Fitting a small helical binder to a flavodoxin domain

How does a small protein grip a surface that is both greasy and charged? This site, on a flavodoxin domain-containing protein from a Candidatus Heimdallarchaeota archaeon, sets aromatic rings and a methionine among lysines and arginines. A binder has to shield the nonpolar groups from water without stranding the charges beside them.

Target sequence: MKVWIVHDSQLGNGEKLAKTLGKTFEKDMEVNIGHVKKIDPAKVVADSPDIVVVGAAVRAFMTSFASKKWIRQLHKELQKANKAIKFGVTFLTHVMKEEWIQGRGKRLNKLLRKSPTIVNTYSECLYGKVVAPEGPFEDNVLGDVEKHAAEIHKLSKKK

Starting binder, 63 residues in three helices: MRRRRRMSEEEMEREMRREVRFYLDDFMEEIEENYKEIIYNDEDFDEEELLAFLIVMRILRQQ

A model of the two together, with the target as the first chain:
């Protein structure tokens, strides 16, 4: 099985979260990690991954436009190639309290979930609260991400 | 979840100022590349994000 993880990390937080997810998957999957501004969605489609993970930062209440644009282009490339990805996952990194930005995760997850290109997604967006823009993550964030990664890994093998 | 208090525009701006200044170049680039999609793509944009966008523009003008 193969996983692509893309993120819009500017200061390393999204990259750290992506690597945390990747450690669980790489036990028995090929894991690729890259930045949305450097990885063309067409390259990901050509690789035919079983799982795609898209991370976005919430900066000043706004979810990364680069990540949302990347998702839209991913769907276009999947449709053009007549391909689908079995399973999708989203995550956010954010300084602001999760309660102030809760709807962002649902909308990002909904943007990734699209028939027929990516029909199934993990039921929730993963939230990575950081103390400051440079980090670190709040206590237990990465531990919780590891738990979700294990659950996502189990769900991705069902079918 | 119990009823949460919505942030006033003043509270939003106060929380946003540090973050916007820290990411200034990134916001300028994203806004310039995507402002039409921000304004015209209602599937990806809610009222709180629109308000946040307007506040960012005000903060940037004050720089």
């Amino acid at each position: 099985m193969k996983v692509w993880i893309v993120h819009d990390s500017q200061l390393g937080n999204g990259e750290k979260l992506a690597k945390t997810l990747g450690k669980t998957f790489e036990k028995d999957m090929e894991v690729n990690i890259g930045h949305v501004k450097k990885i063309d969605p067409a390259k990901v489609v050509a690789d035919s991954p079983d799982i795609v993970v898209v991370g976005a930062a919430v900066r000043a209440f706004m979810t990364s436009f680069a990540s949302k644009k990347w998702i839209r282009q991913l769907h276009k490339e999947l449709q053009k190639a007549n391909k689908a990805i079995k399973f999708g996952v989203t995550f956010l990194t954010h300084v602001m309290k999760e309660e102030w930005i809760q709807g962002r995760g649902k909308r990002l997850n909904k943007l990734l979930r699209k028939s027929p290109t990516i029909v199934n997604t993990y039921s929730e967006c993963l939230y990575g609260k950081v103390v400051a823009p440079e980090g670190p993550f709040e206590d237990n964030v990465l531990g919780d991400v590891e738990k979700h990664a294990a659950e996502i890994h189990k769900l991705s093998k069902k079918k | 979840m119990r009823r949460r208090r919505r942030m006033s525009e003043e509270e939003m701006e106060r929380e946003m100022r540090r973050e916007v200044r820290f990411y200034l170049d990134d916001f300028m680039e994203e806004i310039e590349e995507n402002y039409k999609e921000i304004i015209y793509n209602d599937e990806d944009f809610d009222e709180e994000e629109l308000l946040a966008f307007l506040i960012v523009m005000r903060i940037l003008r004050q720089q």

Each design mutates the parent, the best binder so far, and is compared with it. Mutated residues are always the binder's, and the partners they touch are the target's. All structures and effects here come from computer predictions assessed at the interface, and none is measured.

What do M7V, Y23H and E30D do together? Met7 touches the target's Phe61 and Trp100, and Tyr23 covers Gln10, Leu11, Arg59 and Pro133. Glu30 pairs with Arg59 and rests on Phe65, near the like-charged Asp8.

Prediction: Stability is about unchanged, and the parent stays. Val7 keeps only Trp100, and His23 grazes Leu11 and Pro133. Asp30 keeps Arg59 and Phe65 while escaping Asp8, so gains and losses may cancel.

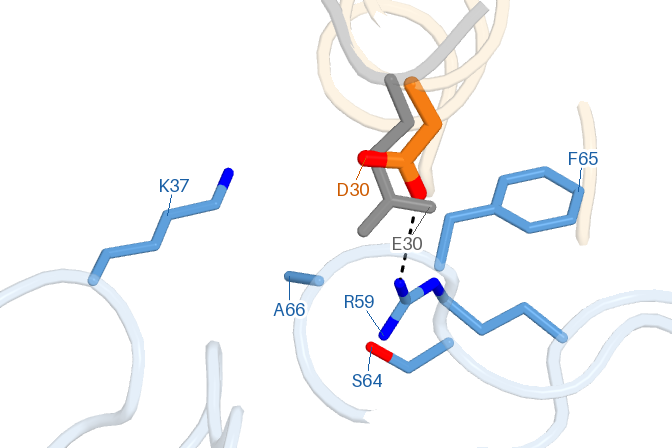
E30D near the target's Lys37, Arg59 and Phe65, with the old side chain gray, the new one orange and target residues blue. Dashes in these pictures mark polar contacts in a single prediction; the text counts only contacts that most of the models share.

How about R5N, N34H and D46K? Arg5 brushes the target's Trp100, Asn34 lies against Phe65, and Asp46 forms a salt bridge with Arg107.

Prediction: These mutations destabilize the complex, leaving no reliable binding geometry. Lys46 would put a positive charge beside an arginine, a plausible cause, though the three changes cannot be separated.

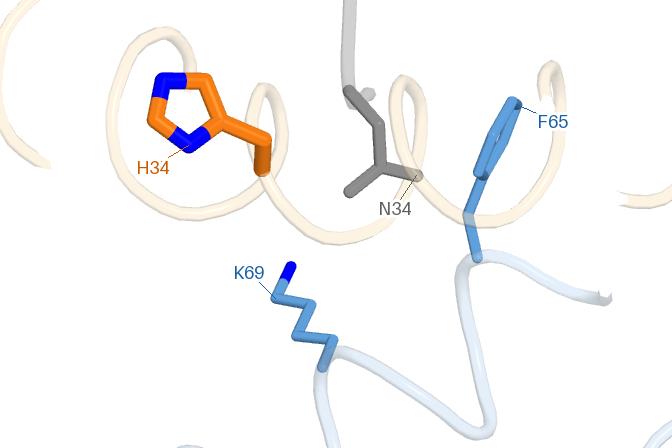
N34H laid onto the parent's pose, beside the target's Phe65 and Lys69.

What happens with Y23N alone? It replaces the ring covering the target's Gln10, Leu11, Arg59 and Pro133 with a small amide.

Prediction: The complex is about as stable as before. Asn23 makes no lasting contact, and the binder's Phe22 leaves Pro133 and Glu134, while its Glu33 gains a salt bridge to the target's Lys37. The ring seems dispensable, or compensated elsewhere.

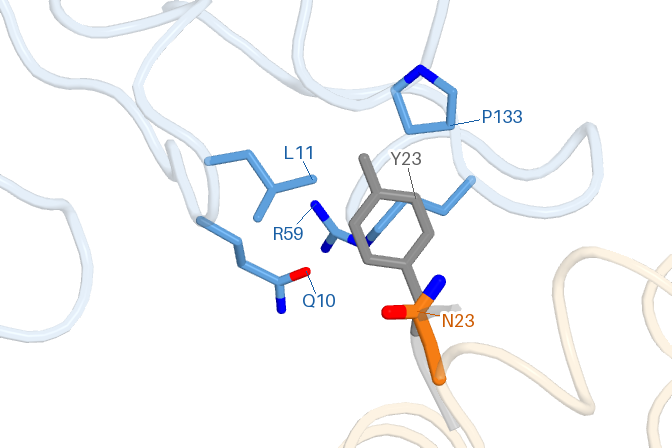
Y23N with the target's Gln10, Leu11, Arg59 and Pro133.

Next, what of M16I, F22H and E30Y? Met16 sits on the target's Ala60 and Phe61, Phe22 meets Leu11, Pro133 and Glu134, and Glu30 contacts Arg59 and Phe65.

Prediction: Little changes overall. Ile16 keeps both partners, His22 keeps Pro133, and Tyr30 keeps Phe65. Losing the Arg59 salt bridge may be offset by removing an acid from beside the target's Asp8.

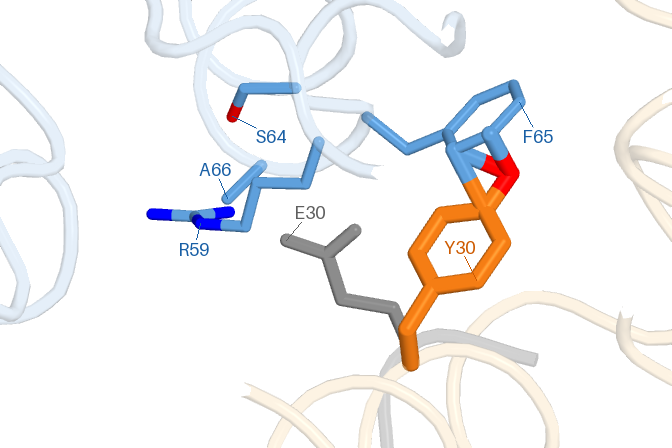
E30Y beside the target's Arg59, Ser64, Phe65 and Ala66.

Do R4K, R6K and V20I make a difference? Neither arginine has a persistent partner, and Val20 only skims the target's Ala60.

Prediction: The effect on stability is negligible. The lysines remain unengaged and Ile20 still skims Ala60, as one might expect of conservative swaps at the margins.

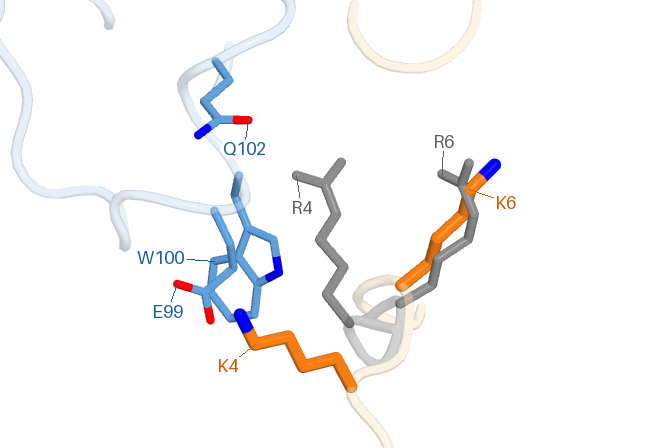
R4K and R6K with the target's Glu99, Trp100 and Gln102.

What follows from E15L, Y23H and D26I? Glu15 is in faint contact with the target's Met96, Tyr23 covers the patch around Leu11, and Asp26 touches Gln10 and pairs with Arg59.

Prediction: The trio stabilizes the complex and becomes the parent. Leu15 reaches Trp100, His23 rests on Arg59, and Ile26 lies against Gln10 and Arg59. Trading two acids for nonpolar side chains probably buries more greasy surface, including the hydrocarbon stem of the arginine, but no single mutation can claim the gain.

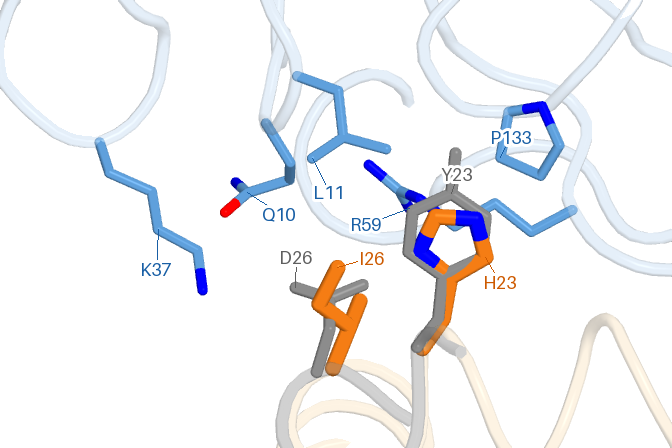
Y23H and D26I among the target's Gln10, Leu11, Lys37, Arg59 and Pro133.

How does this parent respond to E19G, I26R and E37W? Glu19 touches the target's Arg59 and hydrogen-bonds to the Ala60 backbone. Ile26 meets Gln10 and Arg59, and Glu37 just reaches Arg72.

Prediction: The set is destabilizing, and no dependable pose emerges. Glycine removes a hydrogen-bonding side chain and can loosen a helix, while Arg26 would face the target's Arg59. Either could contribute, as could the bulk of Trp37.

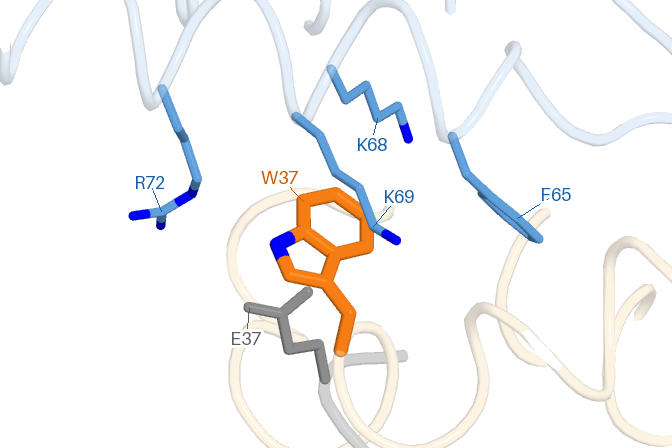
E37W near the target's Phe65, Lys68, Lys69 and Arg72.

What about L15M, H23F and E48D? Leu15 touches the target's Trp100, His23 touches Arg59, and Glu48 forms a salt bridge with Arg104.

Prediction: Stability holds roughly level, so the parent is kept. Met15 shifts to Phe61, Phe23 adds Leu11 and Pro133, and the shorter Asp48 hardly reaches Arg104. Extra nonpolar contact may balance the lost bridge.

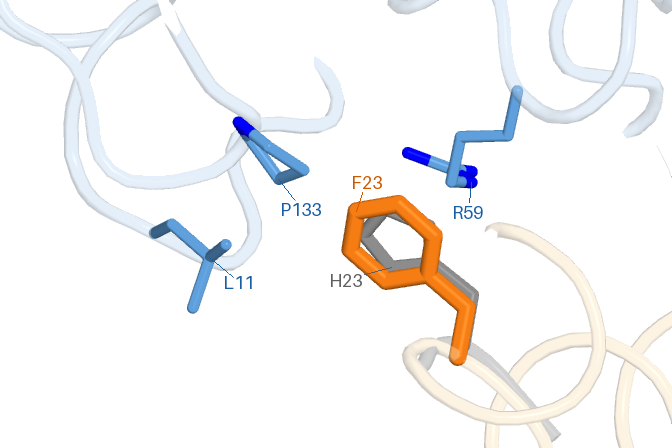
H23F against the target's Leu11, Arg59 and Pro133.

Where do M12D, E43W and D44Q lead? Met12 rests on the target's Phe61, Glu43 has a backbone hydrogen bond with Arg107, and Asp44 pairs with Arg72.

Prediction: The complex is destabilized, with no trustworthy placement of the binder. Asp12 would press a charge against an aromatic ring, and the other mutations strip acids from a basic region. Both are likely costs.

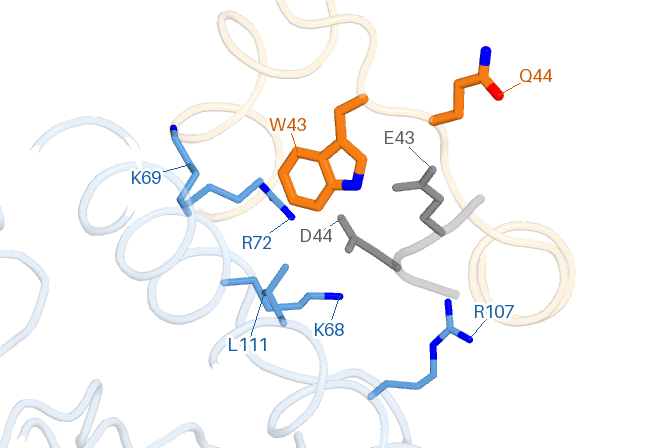
E43W and D44Q laid onto the parent's pose, near the target's Lys68, Arg72, Arg107 and Leu111.

And H23I, N34H and E48D? His23 lies on the target's Arg59, Asn34 lightly meets Phe65 and Lys69, and Glu48 pairs with Arg104.

Prediction: Together they destabilize the complex, and the pose becomes uncertain. Position 23 has accepted several residues and E48D was tolerated earlier, whereas N34H now appears in a second destabilized design. That makes His34 a suspect, though it has not been tried alone.

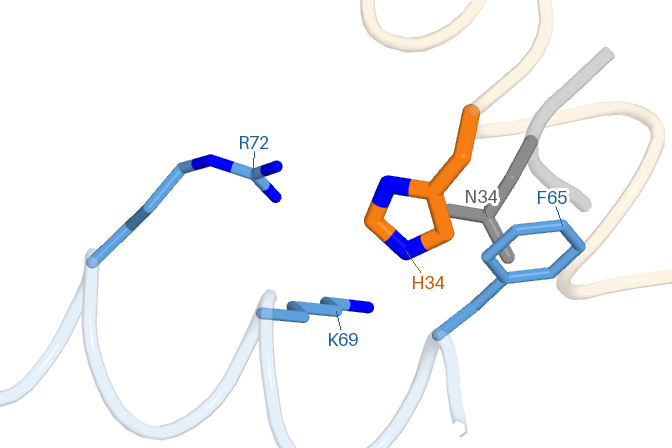
N34H with the target's Phe65, Lys69 and Arg72.

What does M7V do by itself? Met7 spans the target's Phe61 and Trp100.

Prediction: The mutation is essentially neutral. Val7 keeps Trp100 and gives up Phe61, perhaps cheaply because the binder's Met12 and Met16 also cover that ring.

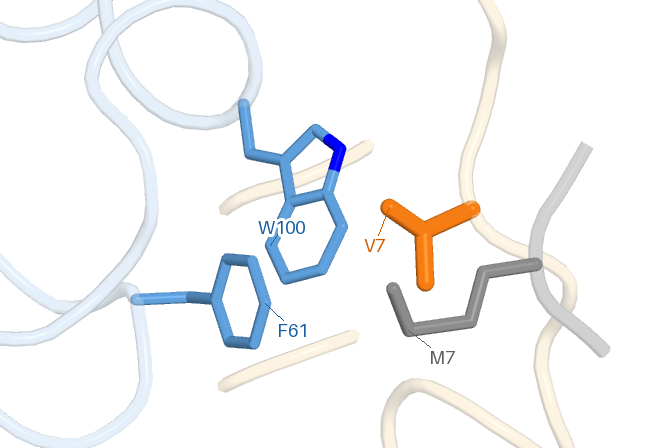
M7V beside the target's Phe61 and Trp100.

What about F45M alone? Phe45 leans on the target's Phe65 and has a backbone hydrogen bond with Arg107.

Prediction: Stability barely moves, and the parent stands. Met45 keeps Phe65, and the binder's Phe53 now reaches it too. The Arg107 bond goes, as does a bridge from the binder's Asp46 to Arg104, so this looks like an even trade.

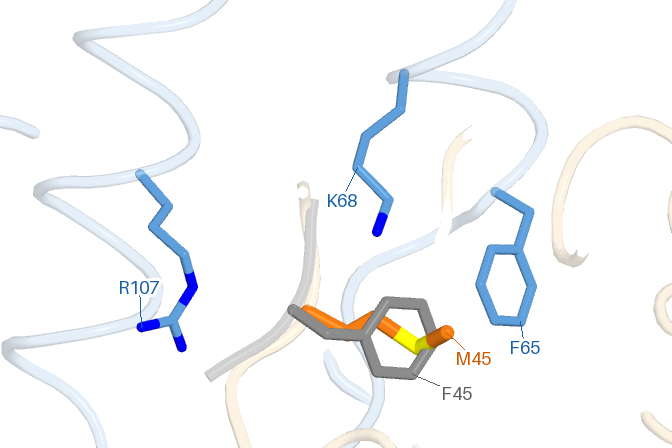
F45M near the target's Phe65, Lys68 and Arg107.

What if R2K, M16I and F45M come together? Arg2 has no regular partner, Met16 touches the target's Ala60 and Phe61, and Phe45 meets Phe65 and Arg107.

Prediction: This combination strongly stabilizes the complex and is the new parent. Lys2 stays free, Ile16 keeps both partners, and Met45 keeps Phe65. Elsewhere in the binder, Phe53 gains Phe65, His23 gains Leu11, and Asn41 hydrogen-bonds to Arg72. F45M was neutral alone and M16I was part of a neutral set, so the mutations may cooperate to seat the helices. The contacts do not fully explain so large a gain.

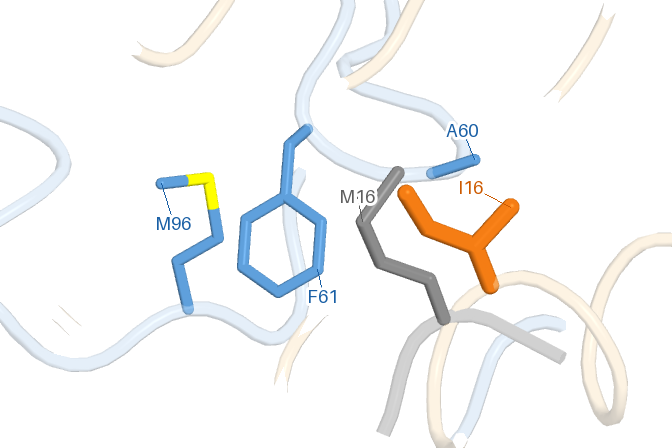
M16I with the target's Ala60, Phe61 and Met96.

How does M7V fare in this background? Met7 still touches the target's Phe61 and Trp100.

Prediction: It neither stabilizes nor destabilizes the complex appreciably. Val7 again keeps only Trp100, while the binder's Ala52 picks up Phe61. The long methionine appears optional.

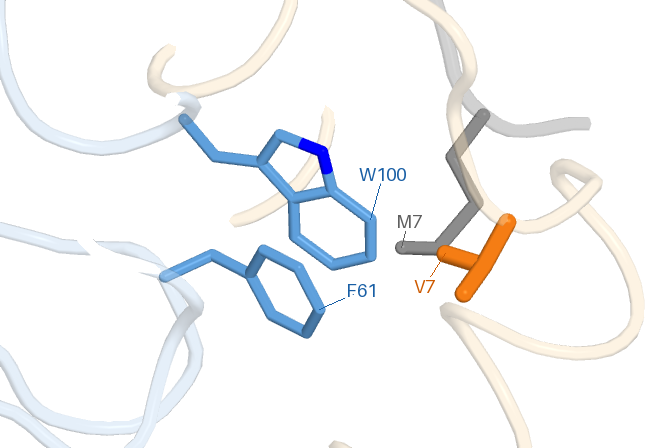
M7V next to the target's Phe61 and Trp100.

What comes of N34F, E37D and D44Y? Asn34 touches the target's Phe65, and Glu37 touches Lys69 and pairs with Arg72. Asp44 also pairs with Arg72 and has a backbone hydrogen bond with Arg107.

Prediction: The complex is strongly destabilized. Phe34 spreads over Phe65, Ala66 and Lys69, and Tyr44 hydrogen-bonds to Arg72, but Asp37 loses contact and both salt bridges to Arg72 vanish. The binder's Glu30, Glu33 and Asn41 lose polar links too. The new rings may disrupt a network worth more than the surface they cover.

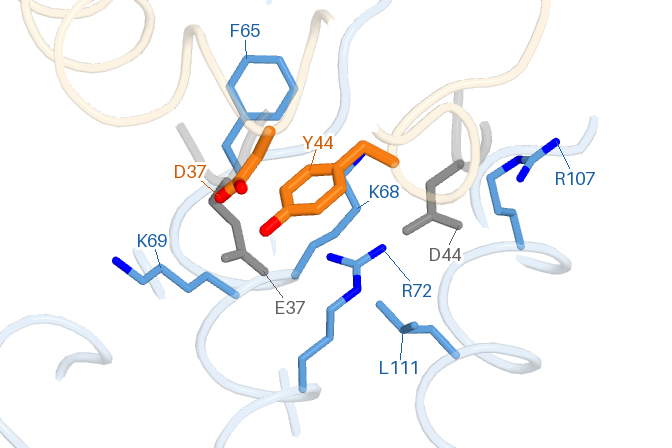
D44Y and E37D near the target's Phe65, Lys69, Arg72 and Arg107.

What does E30D do alone? In this parent, Glu30 pairs with the target's Arg59, rests on Phe65 and hydrogen-bonds to its backbone, all close to Asp8.

Prediction: Shortening this acid destabilizes the complex. Asp30 keeps only the Arg59 bridge, apparently too short to hold Phe65 as well. The starting binder lacked that backbone bond, which may be why it tolerated aspartate or tyrosine here alongside other mutations.

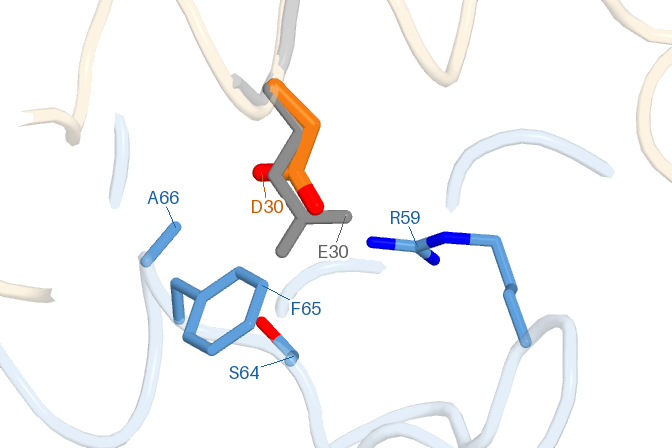
E30D among the target's Arg59, Ser64, Phe65 and Ala66.

And E37D alone? Glu37 lies against the target's Lys69 and forms a salt bridge with Arg72.

Prediction: The change stabilizes the complex, and this design becomes the parent. Asp37 retains both interactions and also nestles against Arg72, perhaps because the shorter acid fits the gap more snugly. Its earlier loss of contact probably reflects the accompanying N34F and D44Y.

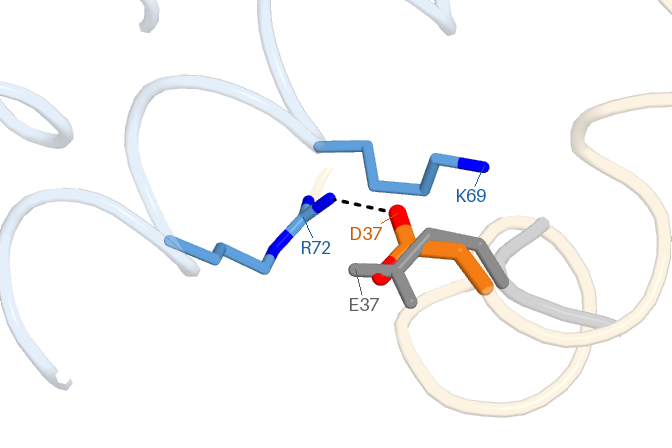
E37D with the target's Lys69 and Arg72.

What results from D44E, M45W and F53E? Asp44 links to the target's Arg72 and Arg107, Met45 touches Phe65, and Phe53 covers Met62 and Phe65.

Prediction: Stability falls sharply, and no convincing pose remains. Glu53 would bring a charge into a nonpolar patch, Trp45 may crowd it, and Glu44 changes the reach of a salt bridge. Their separate costs are unknown.

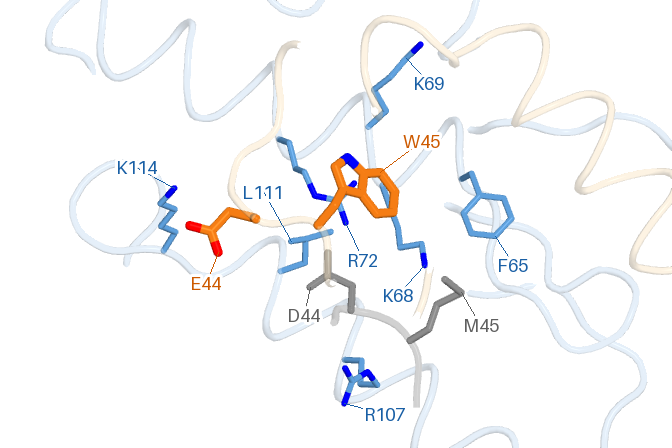
D44E and M45W laid onto the parent's pose, near the target's Phe65, Lys68, Arg72 and Arg107.

What do F27G, E43N and E49Q do? Phe27 covers the target's Arg59, Ala60 and Met62, and Glu43 has a backbone hydrogen bond with Arg107. Glu49 touches Met62, pairs with Lys68 and Arg104, and hydrogen-bonds to the Thr63 backbone.

Prediction: They greatly destabilize the complex, leaving the binder's position unresolved. Gly27 would leave a hole, and neutral Gln49 cannot form salt bridges. Both are plausible causes, though neither is isolated.

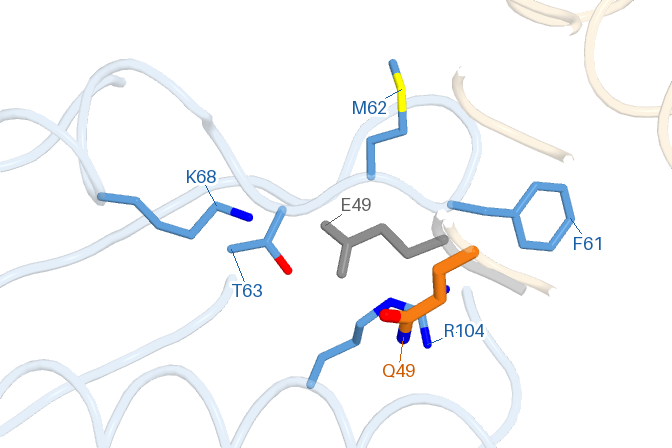
E49Q laid onto the parent's pose, near the target's Met62, Thr63, Lys68 and Arg104.

The best design carries R2K, E15L, M16I, Y23H, D26I, E37D and F45M. It is predicted to form a far more stable complex than the starting binder, with a confidently modelled interface.

Final sequence: MKRRRRMSEEEMERLIRREVRFHLDIFMEEIEENYKDIIYNDEDMDEEELLAFLIVMRILRQQ

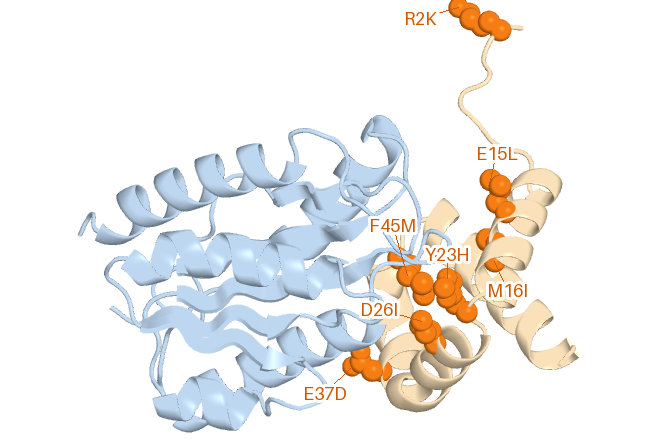
The final complex, with the target pale blue, the binder pale orange and side chains that differ from the start as orange spheres.

So what does this target want? The predictions favor nonpolar cover for its loop from Ala60 to Met62 and for nearby Phe65. The binder's Met12, Leu15 and Ile16 gather on Phe61, its Phe27, Phe53 and Val56 on Met62, and its Ile31, Ile38, Met45 and Phe53 on Phe65. Its Ile26 adds cover over Gln10 and Arg59.

Around that core, the predictions favor acids of the right length. In the binder, Glu30 spans the target's Arg59 and the Phe65 backbone, Asp37 and Asp44 hold Arg72, and Glu49 joins Lys68 and Arg104. Glu19 hydrogen-bonds to the Ala60 backbone. The evidence on length is clearest at positions 30 and 37, while positions 7 and 23 are more forgiving.

The things to avoid are inferred mostly from grouped mutations. The predictions disfavor charges on the nonpolar patch, positive side chains facing the target's arginines, glycine at helical contact positions, and rings in place of the binder's Asn34 or the acids around the target's Arg72.